# Editing a Nanobody Against a Bacillus Core-Binding Domain

The nanobody covered a helical surface near the N-terminal end of its target sequence, taken from a core-binding (CB) domain-containing protein of the Bacillus cereus group. This surface mixed acidic, basic and polar side chains with a few exposed hydrophobic ones. All structures and outcomes here were computed by structure prediction, not measured.

Target sequence: MALLRFMIKDYLEDKELSGLAPRTIQSYGDTLNEFSRWLVAEKEIINIEDITPPVIKSYLLYCSKERGNTVVTRNDKLQHLKTFFRYLEDEDIIGIRSNPTHKLKPAKTDKIIKVYSDEQIK

Starting nanobody: QVQLQESGGGLVQAGDSLRLSCTTSGSTFSDLSFGWFRQAPGEEREFGASISTLGLTYYADSVKGRFTISRDNAKNTVYLQMNSLKAEDTAVYYCAAGELYAGISPEWYDYWGQGTQVTVSS

Computed backbone of the complex, before any changes:
């Protein structure tokens, strides 16, 4: 049994002890704290093993629709989740085939595409 | 239930130092992360500093190098040492605590003190 909130705390403390920059740890913590609270409140999920790709997609939709996150911010949160689940995989807390983030991809950013297209015309 | 009480505020001159204390009652102090926030009249509550359960510290740019957050688990007390105070540091200072990894956002903190006034005259 692997409780999500304990694994998040262990992950962030591991990064603290390994000397990762405090601003980076803070950024990861902001995403993981939000994710943890949302899972409990909306899905009644407290265990790592209950987190599936559809659950993570629902979280990212919540970020866009309810939190008003931009595509850039939503993609950053996905990356933070990927890094966390990679840690769980590397620590053998989850199996390689049980990482729910492997096939999740960032959404396209309209601002970047528009700016790039304008520069190409010039 | 966790209760927080700030102390050590007052009126000081620009350039002076002041140390705020935040005492904790209720839950286990060593399991909590802490933050200091401040609020000037007509402003939103602003992040100042945070400290993790393992002692990792993080500071807002406006106070970095001048303020030091610390914790004493034996005394169930968190401190904010404020050096080289400026008129712009005038605010009500709030101690906050949370069971999740502390972030820069007030929403991550479950418990708040009543605040202590710091006034810096020029």
């Amino acid at each position: 049994m692997a409780l999500l909130r304990f694994m998040i705390k262990d992950y962030l403390e591991d990064k603290e002890l390994s000397g990762l920059a405090p601003r980076t740890i803070q950024s990861y913590g902001d995403t993981l704290n939000e994710f943890s609270r949302w899972l409990v409140a909306e899905k009644e999920i407290i265990n790592i093993e209950d987190i599936t790709p559809p659950v993570i997609k629902s979280y990212l939709l919540y970020c866009s629709k309810e939190r008003g996150n931009t595509v850039v911010t939503r993609n950053d949160k996905l990356q933070h989740l990927k890094t966390f689940f990679r840690y769980l995989e590397d620590e053998d807390i989850i199996g390689i085939r049980s990482n729910p983030t492997h096939k999740l991809k960032p959404a396209k950013t309209d601002k970047i595409i528009k700016v790039y297209s304008d520069e190409q015309i010039k | 239930q966790v209760q927080l009480q700030e102390s050590g505020g007052g009126l000081v001159q620009a350039g002076d130092s002041l140390r705020l204390s935040c005492t904790t009652s209720g839950s286990t102090f060593s399991d909590l992360s802490f933050g200091w926030f401040r609020q000037a009249p007509g402003e939103e509550r602003e992040f100042g500093a945070s400290i993790s359960t393992l002692g990792l510290t993080y500071y807002a740019d406006s106070v970095k190098g001048r303020f030091t957050i610390s914790r004493d688990n034996a005394k169930n007390t968190v401190y904010l040492q404020m050096n080289s105070l400026k008129a712009e540091d005038t605010a009500v200072y709030y101690c906050a605590a949370g069971e999740l990894y502390a972030g820069i956002s007030p929403e991550w903190y479950d418990y708040w003190g009543q605040g202590t006034q710091v006034t810096v005259s020029s």

Residues are numbered sequentially along each chain, not by an antibody scheme. At the start, the binder's CDR2 loop lay across the target from Glu13 to Gln26, while CDR3 reached from Leu12 and Ile25 to Asn33 and Arg37. CDR1 touched target Lys9. Each round edited the best design so far, called the baseline.

## Round 1: Leu100→Tyr

The Leu100→Tyr variant was predicted to be affinity-lowering. In the baseline, this CDR3 leucine rested against target Asn33 and Arg37. With tyrosine, the binder could not be placed reliably, so the new contacts were unknown. The longer, rigid ring may have fitted poorly where leucine had sat. Leucine was retained.

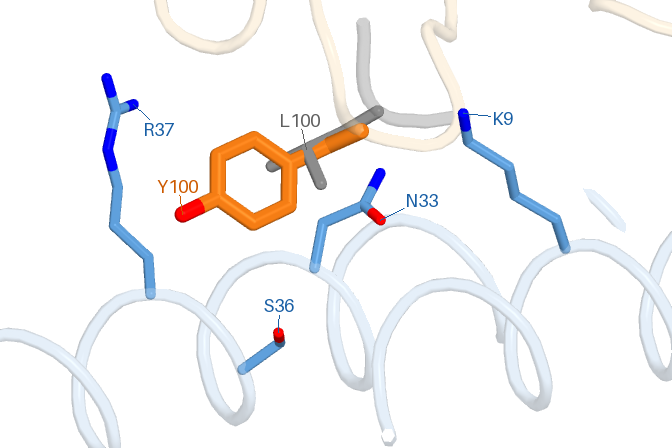
Leu100→Tyr, with the old side chain in gray, the new one in orange, and target Lys9, Asn33, Ser36 and Arg37 in blue. These views use one predicted model apiece and draw its polar contacts as dashes; the description keeps to bonds found in a majority of the models.

## Round 2: Tyr58→Asp

With Tyr58→Asp, the binder was expected to bind the target less readily. The CDR2 tyrosine had hydrogen-bonded to target Arg23 and lain against both Arg23 and Gln26. Aspartate could in principle pair with arginine, but no dependable model of the complex emerged. A short carboxylate was probably a poor substitute for the broad face of a ring, and the edit was dropped.

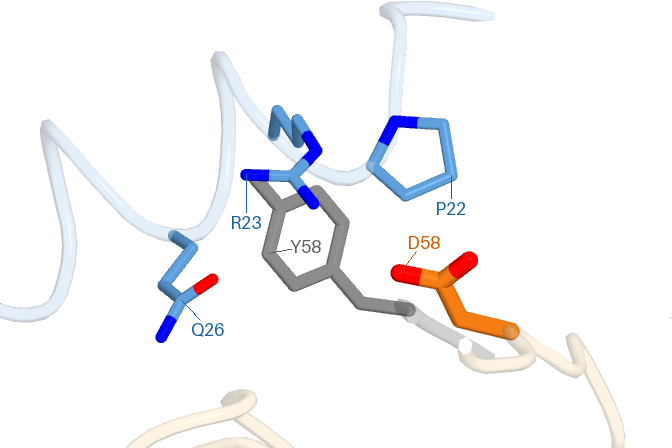
Tyr58→Asp beside target Pro22, Arg23 and Gln26.

## Round 3: Trp108→Asp

Introducing Trp108→Asp into the binder increased its predicted affinity for the target. The CDR3 tryptophan had covered target Asn33, Glu34 and Arg37, with a backbone hydrogen bond to Arg37. Aspartate kept the Asn33 contact and formed a salt bridge with Arg37, which suggested that a complementary charge suited this site better than bulk.

The interface also shifted elsewhere. Binder Tyr101 gained contact with target Glu13 and a hydrogen bond to Glu16, and binder Ile104 met target Asp30. In exchange, binder Leu56 lost contact with target Ile25, while target Arg37 lost its packing with binder Leu100 and its backbone hydrogen bond with binder Glu107. The benefit may therefore have involved more than the salt bridge. This variant became the baseline.

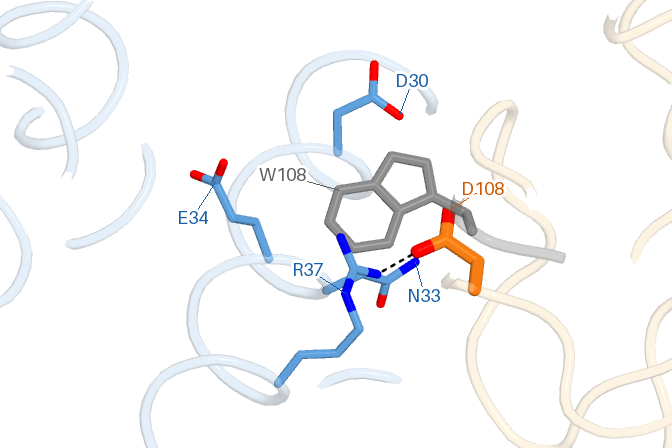
Trp108→Asp beside target Asp30, Asn33, Glu34 and Arg37.

## Round 4: Ser52→Gly

Ser52→Gly was predicted to leave the binder less able to bind the target. The CDR2 serine had formed a hydrogen bond with target Glu16, whereas glycine made no consistent contact. Removing the hydroxyl, a good donor for a carboxylate, was the likely cost, although glycine may also have loosened the loop. Serine stayed.

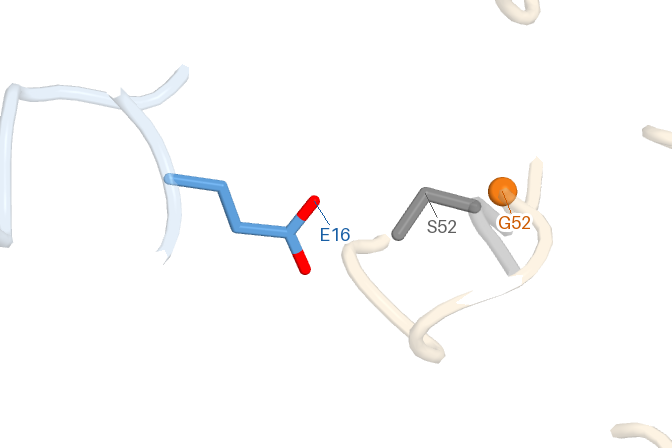
Ser52→Gly beside target Glu16.

## Round 5: Asp108→Phe

Asp108→Phe made the nanobody, by prediction, a far looser binder than the baseline. Aspartate had touched target Asn33 and paired with Arg37, but the phenylalanine variant gave no trustworthy arrangement of the two proteins. A phenyl ring cannot form a salt bridge, so the result was consistent with a preference for negative charge here. The edit was discarded.

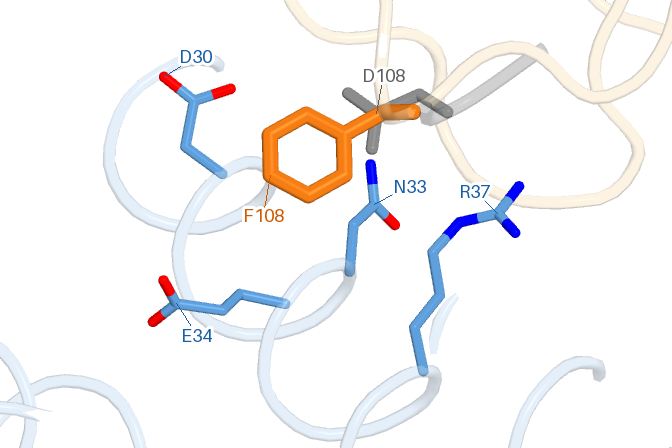
Asp108→Phe with target Asp30, Asn33, Glu34 and Arg37.

## Round 6: Glu99→Gly

The Glu99→Gly variant was computed to be strongly affinity-lowering. In the baseline, this CDR3 glutamate lay along target Arg5 and formed a salt bridge with it. With glycine, the binder's position became uncertain. Loss of the charge pair and added flexibility near the base of CDR3 could both have contributed, and this edit could not separate them. Glutamate was kept.

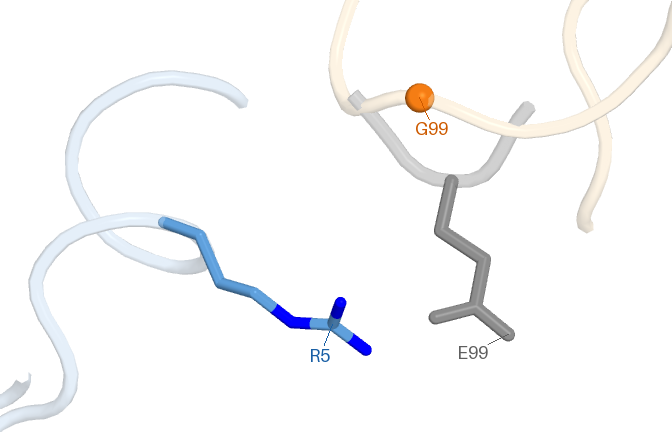
Glu99→Gly beside target Arg5, with the variant laid onto the earlier design's pose.

## Round 7: Asp31→Gly

With Asp31→Gly, the binder was expected to bind the target about as before. This CDR1 position met target Lys9 through a backbone hydrogen bond, which glycine preserved. The aspartate side chain apparently added little, despite having a lysine nearby: a contact made by the main chain can survive removal of the side chain. With no clear gain, the baseline kept Asp31.

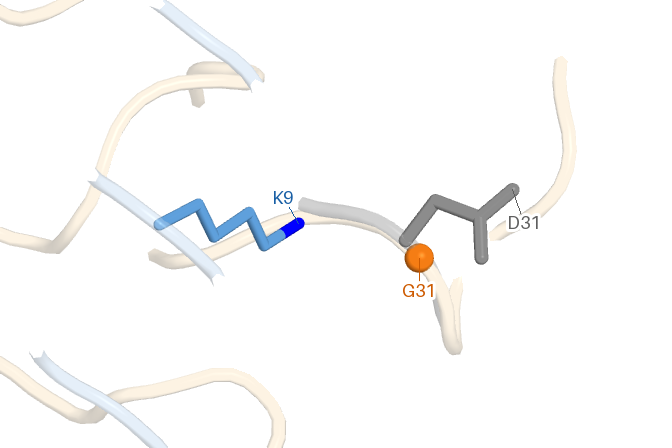
Asp31→Gly beside target Lys9.

## Round 8: Tyr58→Phe

Introducing Tyr58→Phe increased the binder's modelled affinity. In the current baseline, the tyrosine rested on target Pro22, Arg23 and Gln26 but no longer made its original hydrogen bond. Phenylalanine kept the contacts with Pro22 and Gln26 and gave up Arg23. Elsewhere, binder Tyr101 lost contact with target Glu13, and binder Ala102 lost its backbone hydrogen bond to target Gln26.

These losses did not explain the gain, though shedding a hydroxyl with no partner on the target may have helped. Together with Tyr58→Asp, the result suggested that the ring was the useful part of the residue. Phe58 joined Asp108 in the baseline.

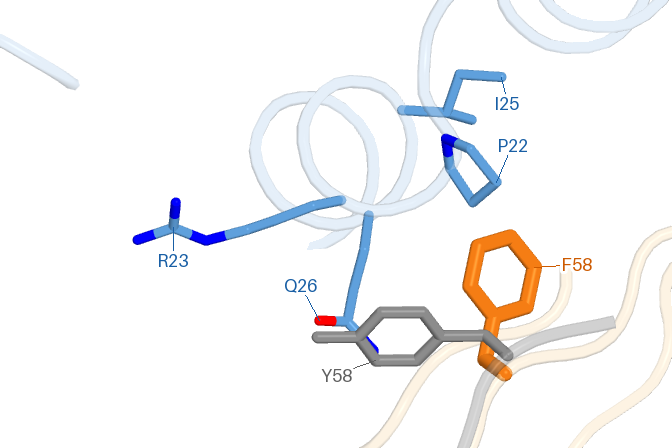
Tyr58→Phe beside target Pro22, Arg23, Ile25 and Gln26.

## Round 9: Asp108→Trp

Asp108→Trp was predicted to leave the binder much less able to bind the target. The restored tryptophan again covered target Asn33, Glu34 and Arg37, at the expense of the salt bridge. Binder Phe58 traded target Pro22 for Arg23, binder Asp61 gained a salt bridge with that arginine, and binder Glu107 exchanged packing against target Arg37 for a backbone hydrogen bond.

The new contacts evidently did not compensate. This reversal supported the value of a carboxylate at position 108, now with Phe58 present, and aspartate remained.

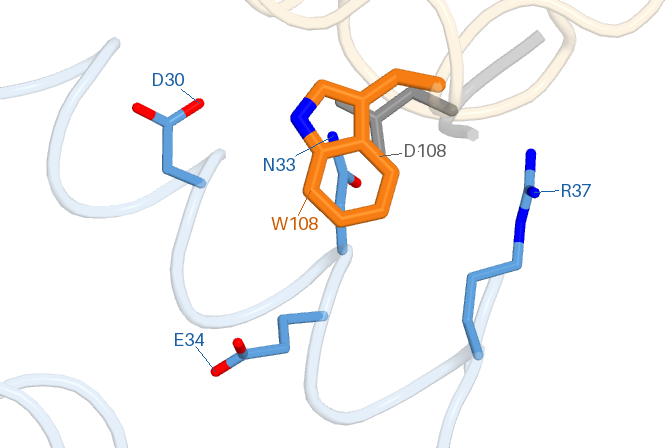
Asp108→Trp with target Asp30, Asn33, Glu34 and Arg37.

## Round 10: Tyr101→Trp

Tyr101→Trp was modelled as making the nanobody a looser binder than the baseline. The CDR3 tyrosine had packed against target Leu12 and Ile25 while hydrogen-bonding to Glu16. Tryptophan kept that packing and a backbone hydrogen bond to target Asn33, and also pressed against Glu16 and Gly29, but the hydrogen bond to Glu16 disappeared. A larger ring seemingly could not replace a well-placed hydroxyl, and tyrosine was retained.

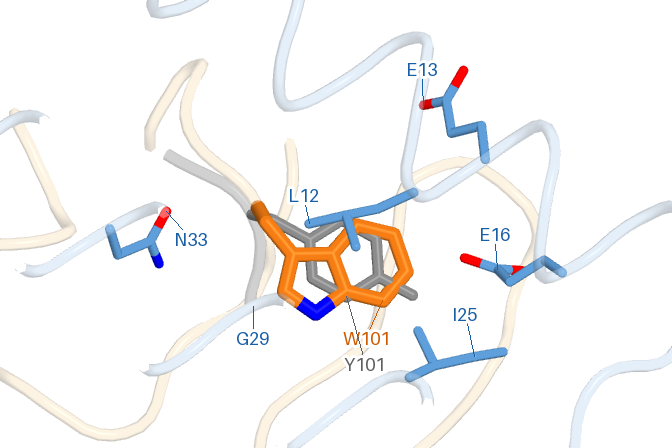
Tyr101→Trp among target Leu12, Glu13, Glu16, Ile25, Gly29 and Asn33.

## Round 11: Ile104→Asp

The Ile104→Asp variant was predicted to be affinity-lowering. The CDR3 isoleucine had leaned on target Gln26 and Asp30. Aspartate lost this packing and brought its negative charge close to that of Asp30. Repulsion between the carboxylates was a plausible cause, and the edit was set aside.

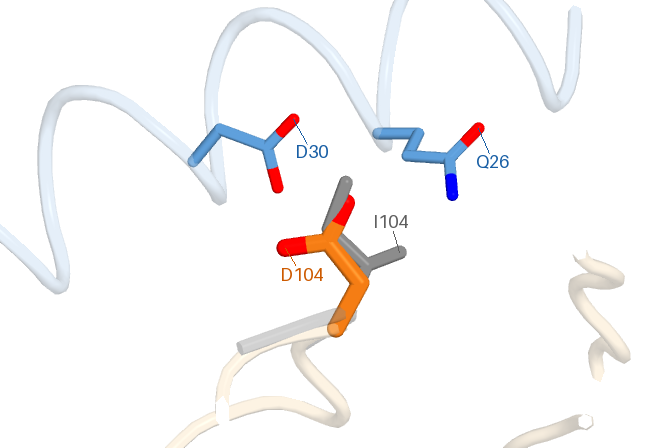
Ile104→Asp beside target Gln26 and Asp30.

## Round 12: Asp108→Pro

With Asp108→Pro, the binder was expected to bind the target less readily. The contact with target Asn33 and the salt bridge with Arg37 gave way to just a backbone hydrogen bond with Arg37. Proline may have constrained the loop, but it also shared with phenylalanine and tryptophan the lack of a negative charge, the simplest explanation for all three. The baseline was unchanged.

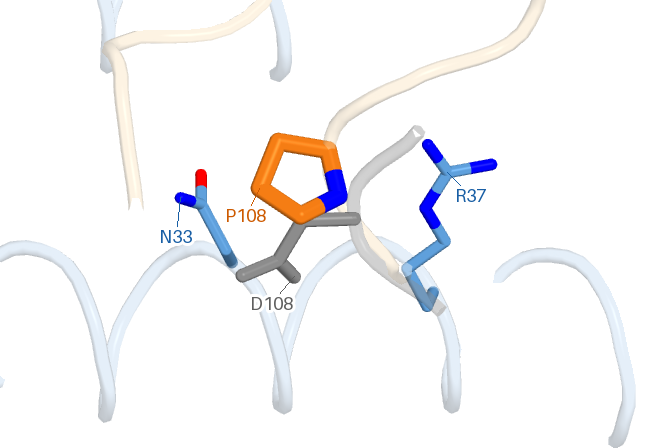
Asp108→Pro beside target Asn33 and Arg37.

## Round 13: Leu54→His

Introducing Leu54→His decreased the binder's computed affinity. The CDR2 leucine had spanned target Glu13, Glu16 and Leu17, whereas histidine touched only Glu13 and Leu17 and formed no hydrogen bond or salt bridge. Glutamates have nonpolar stems as well as charged tips, and these stems, together with Leu17, probably suited an aliphatic partner. Leucine stayed.

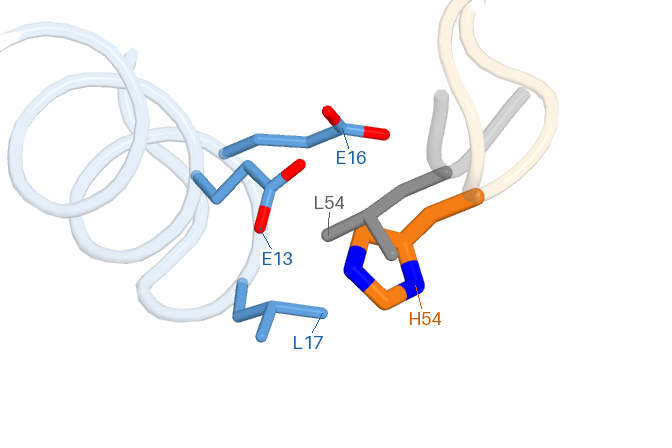
Leu54→His beside target Glu13, Glu16 and Leu17.

## Round 14: Ile104→Pro

Ile104→Pro was predicted to leave the binder about as able to bind as the baseline. Proline remained against target Asp30 but lost isoleucine's contact with Gln26. That contact thus appeared dispensable, which strengthened the case that charge had been the problem with aspartate here. The edit was not carried forward.

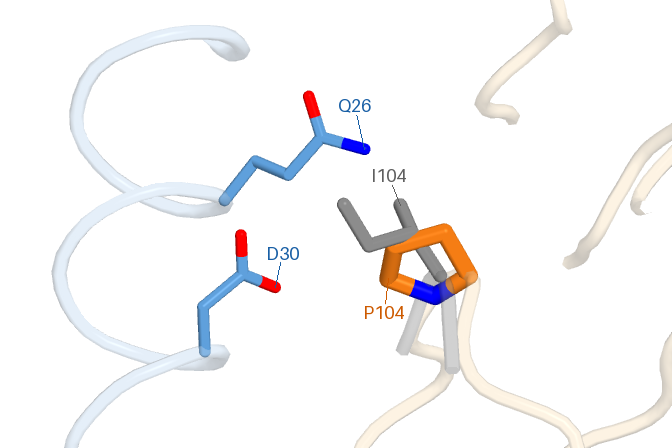
Ile104→Pro with target Gln26 and Asp30.

## Round 15: Tyr101→Asn

Tyr101→Asn was expected to make the nanobody a far looser binder than the baseline. Tyrosine had engaged target Leu12, Glu16, Ile25 and Asn33, but the asparagine variant yielded no reliable binding geometry. Asparagine was probably too short and polar to cover the hydrophobic pair while reaching Glu16. The milder loss with tryptophan suggested that aromatic packing mattered in addition to the hydroxyl. Tyrosine was kept.

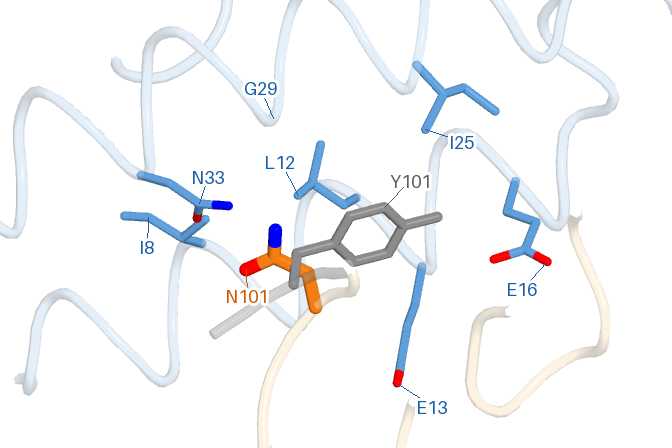
Tyr101→Asn among target Ile8, Leu12, Glu13, Glu16, Ile25, Gly29 and Asn33.

## Round 16: Ile104→Ser

The Ile104→Ser variant was computed to be affinity-enhancing. Where isoleucine had simply rested against target Gln26 and Asp30, serine hydrogen-bonded to Asp30 through both side chain and backbone. Binder Phe58 also gained contact with target Ile25, while binder Asp108 came near the like charge of target Asp30, apparently a tolerable cost.

The variants at position 104 pointed to one reading: the target's carboxylate disfavored another acid, tolerated nonpolar neighbors and preferred a hydrogen bond donor. Ser104 entered the baseline.

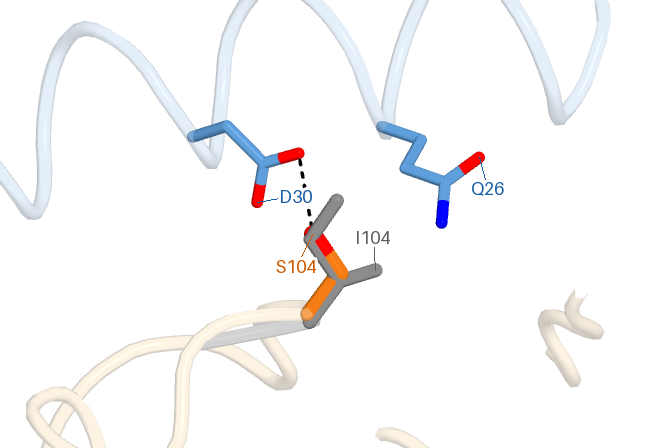
Ile104→Ser beside target Gln26 and Asp30.

## The design with Tyr58→Phe/Ile104→Ser/Trp108→Asp

The best design overall carried Tyr58→Phe/Ile104→Ser/Trp108→Asp. It was predicted to bind far better than the starting nanobody, and its interface was modelled with confidence.

Final sequence: QVQLQESGGGLVQAGDSLRLSCTTSGSTFSDLSFGWFRQAPGEEREFGASISTLGLTFYADSVKGRFTISRDNAKNTVYLQMNSLKAEDTAVYYCAAGELYAGSSPEDYDYWGQGTQVTVSS

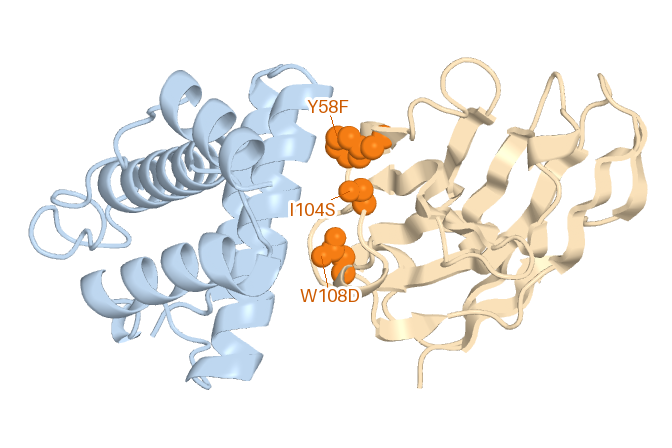
The whole final complex, with the target in pale blue, the binder in pale orange and the side chains that differ from the start as orange spheres.

## What this target wants from a binder

The predictions favored nonpolar packing surrounded by well-matched polar groups. Binder Tyr101 supplied both, with a ring against target Leu12 and Ile25 and a hydroxyl for Glu16. Phenylalanine was preferred at binder position 58, over target Pro22, Ile25 and Gln26. Leucine fared better than the alternative tried at binder position 54, beside target Leu17, and at position 100, beside target Asn33 and Arg37.

Around this packing, the predictions favored small hydrogen bond donors opposite the target's acids, with binder Ser52 facing Glu16 and Ser104 facing Asp30. Opposite the target's arginines they favored carboxylates, with binder Glu99 pairing with Arg5 and Asp108 with Arg37. Binder position 31, which worked through its backbone, tolerated glycine.

The edits most to be avoided, by prediction, were an aromatic residue at binder position 108, glycine at 99 and asparagine at 101. Acids were also disfavored at binder position 104, next to a like charge, and at 58, where a ring served better despite the target's nearby Arg23.